# An antibody Fv against subunit IIB of a PTS sugar transporter

The surface considered here is a mostly helical patch, with adjoining loops, on subunit IIB of a bacterial PTS sugar transporter. The binder is an antibody Fv. All structures and outcomes are computed, and none has been tested by experiment.

Target sequence: MAKRLKLLTVCGFGVGTSLILKMTIEKVLKGNGIDAEVTNGDVTTASGAGADVIFTSNELYSQLKGNVSVPVIQIDNFMSSDEISEKALPVINKLI

Starting Fv: VH: EVQLQQSGAELVKPGASVKLSCTASGFTITDNYIHWVKQRPEKGLEWIGRIFALIGETKYDPKFQDKATITADTSSNTAYLQLSSLTSEDTAVYYCAGTRLLALAYWGQGTTLTVSS VL: DIQMTQSPASLSASVGETVTITCRASGNIINLLAWYQQKQGKSPQLLVYNANKLADGVPSRFSGSGSGTQYSLKINSLQPEDFGSYYCQHSYGIIWTFGGGTKLEIK

Modelled complex:
Amino acid sequence: MAKRLKLLTVCGFGVGTSLILKMTIEKVLKGNGIDAEVTNGDVTTASGAGADVIFTSNELYSQLKGNVSVPVIQIDNFMSSDEISEKALPVINKLI
Amino acid sequence: EVQLQQSGAELVKPGASVKLSCTASGFTITDNYIHWVKQRPEKGLEWIGRIFALIGETKYDPKFQDKATITADTSSNTAYLQLSSLTSEDTAVYYCAGTRLLALAYWGQGTTLTVSS
Amino acid sequence: DIQMTQSPASLSASVGETVTITCRASGNIINLLAWYQQKQGKSPQLLVYNANKLADGVPSRFSGSGSGTQYSLKINSLQPEDFGSYYCQHSYGIIWTFGGGTKLEIK
């Protein structure tokens, strides 16, 4: 039975920035025919969110990496479908 | 039922351009990458590129970047492959394909292009 | 760009035999690999995605395996409808690349 993945976006520049990252991830997943739930989150609650993968910015990467047990993916350009495809799809593919 | 219906066979002269079509039913092309694939018997399958029609984003294999132009018309649920400056090397069957789970899960029936003087 | 080397280029086998087709990637593709079957005069059809997962409706005599740079498609107990061409393809990164293909002929 396939389980729908839960992906969490966390960044330090506010909700608007996390929303941009969420939307770019959703576009990449849709194009590749992958069904997953993408939600925004806060760095202080990320470990309790039940996510399968966390996406974050450079400035939060080290903090999250040390405090969660799931893969953490650092994205530098939140509008780059290419960066997200290259970094995210190998990780997501292992989990689906 | 998901289907990709491609336009009919083409016979064109060298130097011309041609535009092949691929119309989706059972899904909306804004929900999927649409890929184009070339097949000559001696070379097997070659990936040309793909479009994400939702935002008009295209990607191409570099060897087709000056040959192929992929477009889409969301109102007709149709993707297009335009091939320019045709030569005998462009004689092939061209397929469109839709993506699921990082694979080409849905294929059109193919369009035969013959470039002949 | 990651290149795919598929072998063998052609293969003859009898009904009931088991065959294996292999693909080698020039770099780690992290199981982002699909297998396709193409019967004479028809479009390709997806057999396997994610290296080892069968597409809907594919008989269980087909199986995919491998990891890293080495991948295989196995067909147990060949049936007459299995002859045709087989292609691997990686979906790692932006450019997707097919293997050169294997023509499977039934003796």

Numbering runs sequentially along each chain. Each candidate carries a replacement made in the incumbent, the best design so far, and is compared with it.

## The CDR-H1, CDR-H3 and CDR-L3 loops

The first candidate carries heavy-chain T99I, in CDR-H3. The starting Fv cannot be placed reliably on the target, so Thr99 has no assignable partner. Predicted affinity after T99I stands below that of the incumbent, which is retained. Isoleucine keeps the branching and gives up the hydroxyl, but placement remains uncertain and no contact explains the decline.

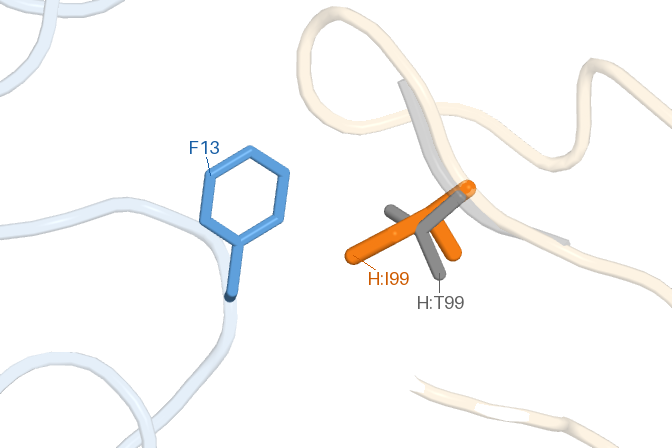
Heavy-chain T99I with target Phe13, the old binder laid onto the new pose; in close-ups the old side chain is gray, the new one orange and target residues blue. Only one of the repeated predictions is pictured each time, with dashes for its possible hydrogen bonds; some don't hold up in repeat predictions, and the text doesn't count them.

Heavy-chain N32D turns a CDR-H1 amide, also without known partners, into an acid. The binder is now predicted to bind less readily, and the candidate is dropped. Shape hardly changes, so the added charge may be responsible, although the model is too uncertain to show how.

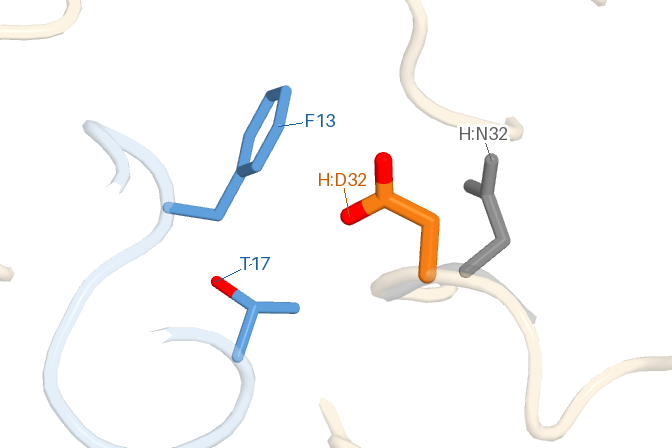
Heavy-chain N32D with target Phe13 and Thr17, the old binder laid onto the new pose.

Light-chain I94H substitutes a polar ring for a CDR-L3 isoleucine whose contacts are undefined. Against the target, this form is expected to perform on a par with the incumbent, and Ile94 stays. With neither version reliably docked, the tie says little about the position.

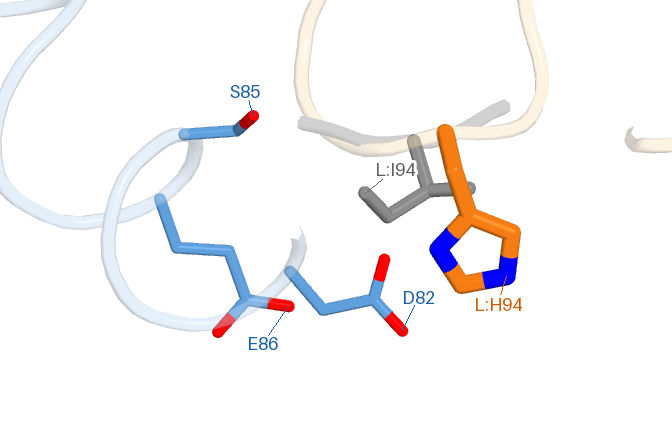
Light-chain I94H with target Asp82, Ser85 and Glu86.

Heavy-chain Y33E exchanges a CDR-H1 aromatic ring, as yet unplaced, for a carboxylate. Owing to Y33E, the modelled complex weakens, and the tyrosine is kept. No dependable pose emerges, so lost ring surface and added charge cannot be separated as causes.

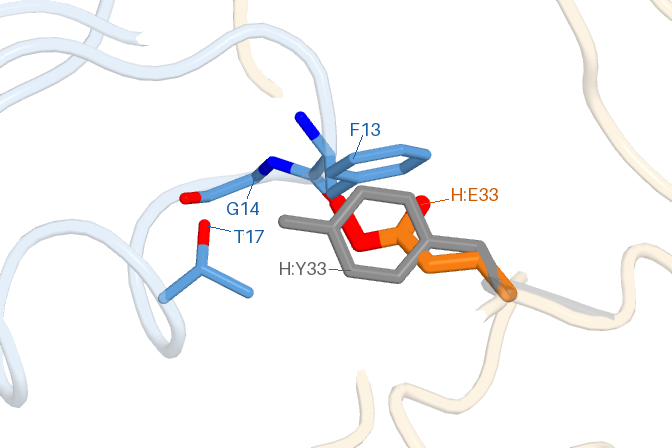
Heavy-chain Y33E with target Phe13, Gly14 and Thr17, the old binder laid onto the new pose.

Light-chain Y92S shrinks a CDR-L3 tyrosine with no established contacts. Computed affinity falls below that of the incumbent, and the replacement is discarded. Serine offers a hydroxyl but little packing surface, a possible cost that the unresolved pose cannot confirm.

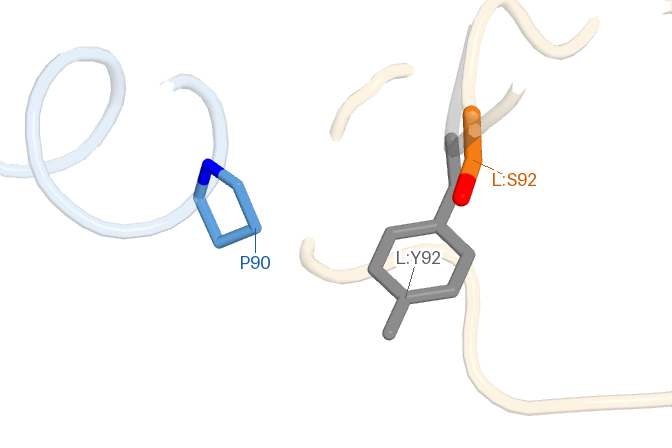
Light-chain Y92S with target Pro90.

Heavy-chain L102I moves the branch point of a CDR-H3 side chain whose partners are likewise unknown. The Fv is predicted to bind more readily, and this candidate becomes the incumbent. It adopts a well-defined pose, with Ile102 hydrogen-bonded backbone to backbone with target Asn32 and packed against target Asn32, Ile34, Leu89 and Asn93. Branching near the backbone restricts conformation, and may hold the loop in a shape suited to this partly hydrophobic site.

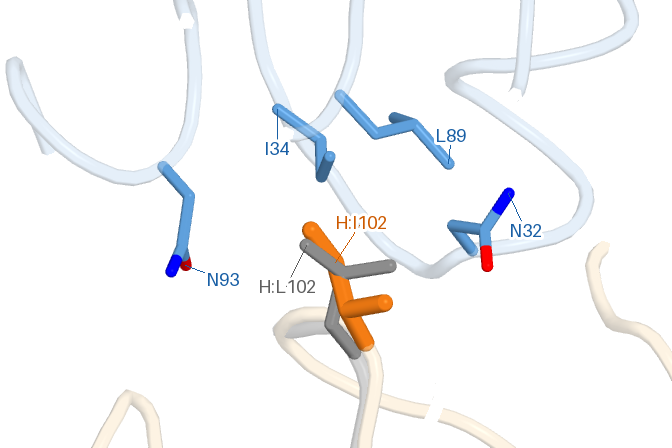
Heavy-chain L102I with target Asn32, Ile34, Leu89 and Asn93.

## The heavy-chain face

Heavy-chain F52L alters a CDR-H2 ring that rests on target Lys27, Lys30 and Gly31. The leucine form performs far worse than the incumbent in the prediction and is set aside. The defined pose is lost. A flat ring can lie across lysine methylenes and the backbone exposed at a glycine, which the smaller, branched leucine probably covers poorly.

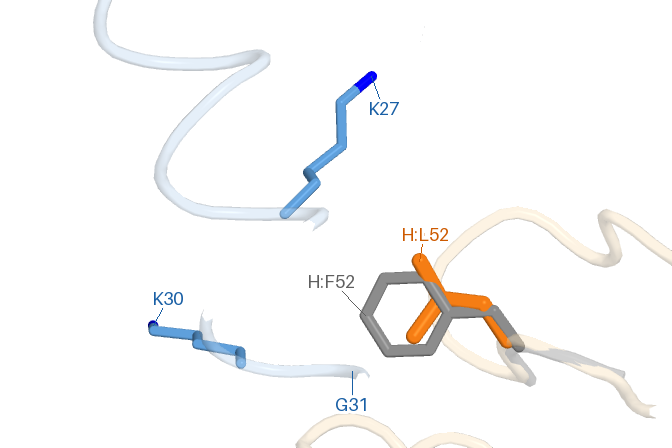
Heavy-chain F52L with target Lys27, Lys30 and Gly31.

Heavy-chain T99S removes a methyl group from a threonine that now packs against target Asn32. The computed complex weakens sharply, so Thr99 remains. The Fv again lacks a reliable placement. Since isoleucine also fared worse, albeit in the starting design, the position may need both the branching and the hydroxyl of threonine.

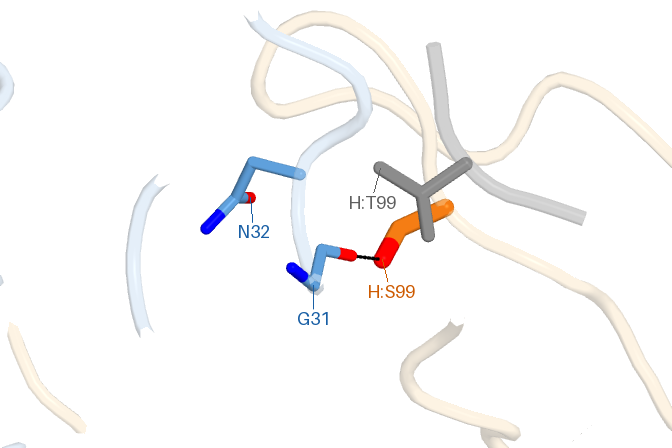
Heavy-chain T99S with target Gly31 and Asn32.

Heavy-chain K59G deletes a CDR-H2 side chain that forms a salt bridge with target Asp82. Predicted affinity stands below that of the incumbent, and the lysine is retained. Docking becomes uncertain, plausibly because glycine both forfeits the charge pair and loosens the backbone.

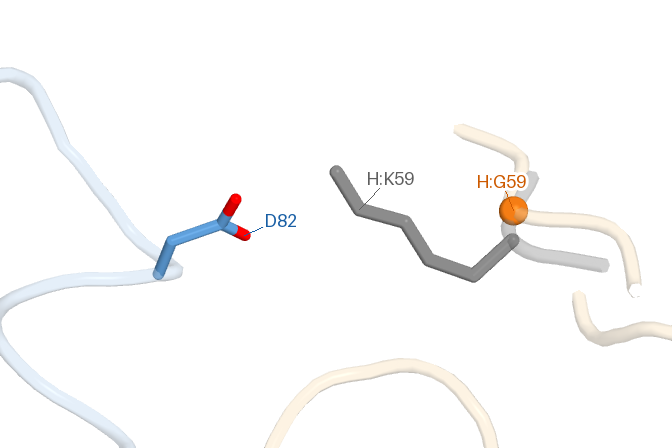
Heavy-chain K59G with target Asp82.

Heavy-chain L54E puts an acid in place of a CDR-H2 leucine that only grazes target Lys30. The binder is now expected to engage the target more readily, and the candidate takes over as incumbent, with L102I carried along. Glu54 forms a salt bridge with that lysine, while heavy-chain Ile55 loses its packing against target Lys27. Pairing an exposed charge seems worth more here than marginal hydrophobic contact.

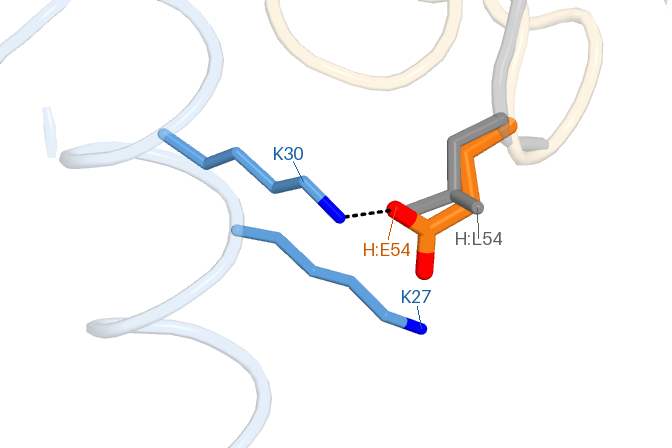
Heavy-chain L54E with target Lys27 and Lys30.

Heavy-chain Y33L changes a tyrosine that, in the incumbent, packs against target Gly31 and Asn32 and shares a backbone hydrogen bond with the glycine. This form is predicted to perform far worse, and it is rejected. No trustworthy pose survives. Together with the glutamate result, this suggests that neither an acid nor an aliphatic group can stand in for the ring.

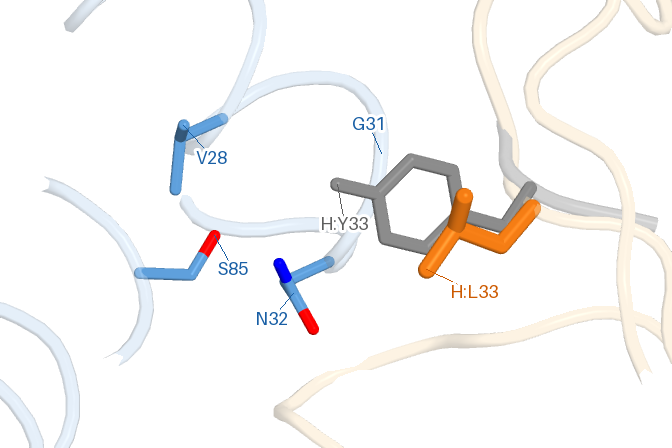
Heavy-chain Y33L with target Val28, Gly31, Asn32 and Ser85.

## The light-chain face

Light-chain K53S shortens a CDR-L2 lysine that hydrogen-bonds to the backbone of target Ile96, the terminal residue. The modelled complex holds together about as before, and the incumbent is unchanged. Ser53 makes no persistent contact, and heavy-chain Glu57 no longer lies near the like charge of target Asp82. The lost bond may be worth little, or relief of that repulsion may offset it.

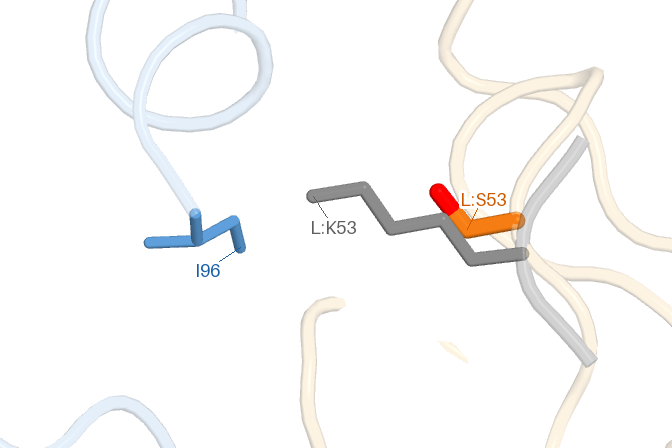
Light-chain K53S with target Ile96.

Light-chain G93L adds a side chain to a CDR-L3 glycine that just brushes target Glu86. Computed affinity drops below that of the incumbent, and the glycine stays. Leu93 does pack against the glutamate, so the added contact does not explain the result. A hydrophobic group may be a poor neighbour for the carboxylate, or the loop may need the flexibility of glycine.

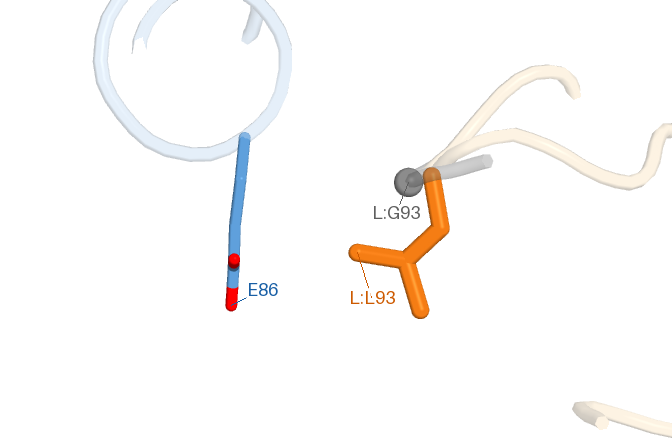
Light-chain G93L with target Glu86.

Light-chain I30Y introduces an aromatic ring where a CDR-L1 isoleucine lies against target Pro90. The Fv is predicted to bind far more readily, and I30Y joins the two heavy-chain replacements in a new incumbent. Tyr30 still packs on the proline, while light-chain Leu32 gains contact with target Leu89 and light-chain Tyr92 with target Glu86. Heavy-chain Asp31 ceases to pack on target Lys30. Aromatic rings stack well on proline, and this one probably seats the light chain more closely along the helix.

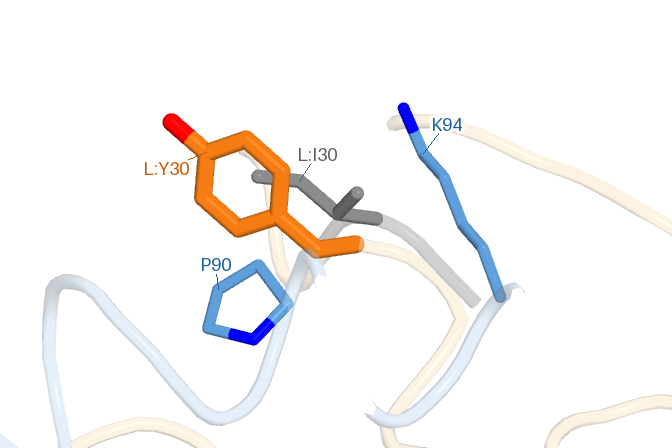
Light-chain I30Y with target Pro90 and Lys94.

Light-chain N50D charges a CDR-L2 asparagine that packs against target Asn93 and hydrogen-bonds to both its side chain and its backbone. The aspartate form is expected to perform far worse than the incumbent and is not kept. Asp50 preserves the packing and the side-chain bond but loses the backbone bond, and light-chain Asn31 loses its backbone hydrogen bond to the same target residue. The likely reason is that a carboxylate cannot donate a hydrogen bond as the amide does.

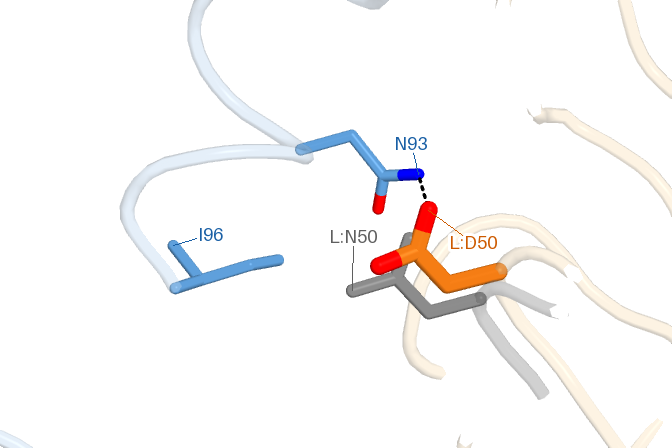
Light-chain N50D with target Asn93 and Ile96.

## The CDR-H1 contact with target Gly31

Heavy-chain Y33W enlarges the ring of the residue that packs on target Gly31 and Asn32 and bonds to the glycine backbone. Owing to Y33W, the predicted complex weakens, and Tyr33 is retained. Trp33 keeps both packing contacts but loses the hydrogen bond, and heavy-chain Phe52 no longer rests on the glycine. The bulkier indole may hold the backbones apart. With glutamate and leucine also disfavored, the site appears to suit a ring of about the size of tyrosine's.

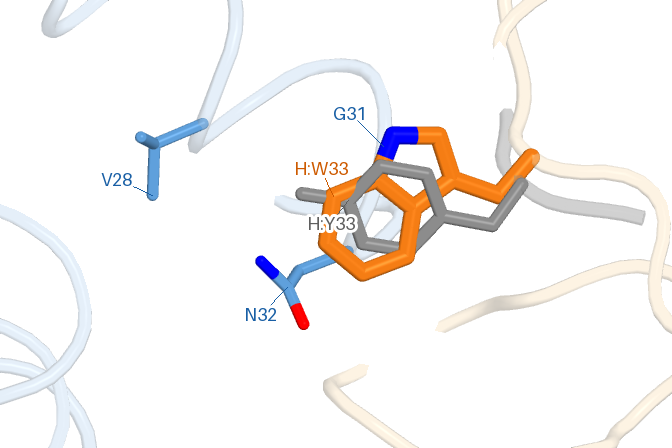
Heavy-chain Y33W with target Val28, Gly31 and Asn32.

## What the target asks of a binder

The best design overall combines heavy-chain L54E/L102I with light-chain I30Y. Its predicted binding is far better than that of the starting Fv, and its interface is modelled with confidence.

Final Fv: VH: EVQLQQSGAELVKPGASVKLSCTASGFTITDNYIHWVKQRPEKGLEWIGRIFAEIGETKYDPKFQDKATITADTSSNTAYLQLSSLTSEDTAVYYCAGTRLIALAYWGQGTTLTVSS VL: DIQMTQSPASLSASVGETVTITCRASGNIYNLLAWYQQKQGKSPQLLVYNANKLADGVPSRFSGSGSGTQYSLKINSLQPEDFGSYYCQHSYGIIWTFGGGTKLEIK

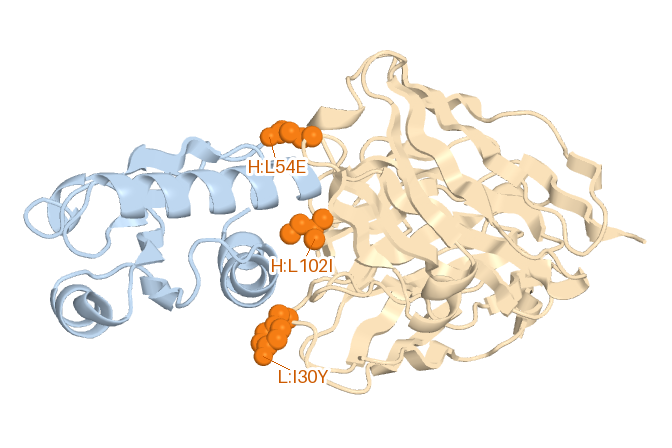
The whole final complex, with the target pale blue, the binder pale orange and the side chains that differ from the start as orange spheres.

Around target Gly31 to Ile34, the predictions favor a close approach, with backbone hydrogen bonds from heavy-chain Tyr33, Leu101 and Ile102. The preferred heavy-chain side chains are tyrosine at 33, phenylalanine at 52, threonine at 99 and isoleucine at 102, the last reaching across to target Leu89 and Asn93. Flanking charges are best met by their opposites: heavy-chain Glu54 for target Lys30, and heavy-chain Lys59 for target Asp82.

Along the helix bearing target Pro90, the predictions favor an aromatic ring at light-chain position 30, with light-chain Leu32 and Tyr92 packing alongside, and a neutral amide at light-chain position 50 to pair with target Asn93. Light-chain Lys53 appears dispensable, while the tolerance at light-chain position 94 was seen only without a reliable pose.

The predictions weigh against trading the heavy-chain rings for leucine, enlarging heavy-chain Tyr33, altering heavy-chain Thr99 or removing heavy-chain Lys59. They also disfavor hydrophobic bulk at light-chain position 93 and acids at heavy-chain positions 32 and 33 or light-chain position 50. Among the acids tried, the one that helps in the models is the one placed to meet a target lysine.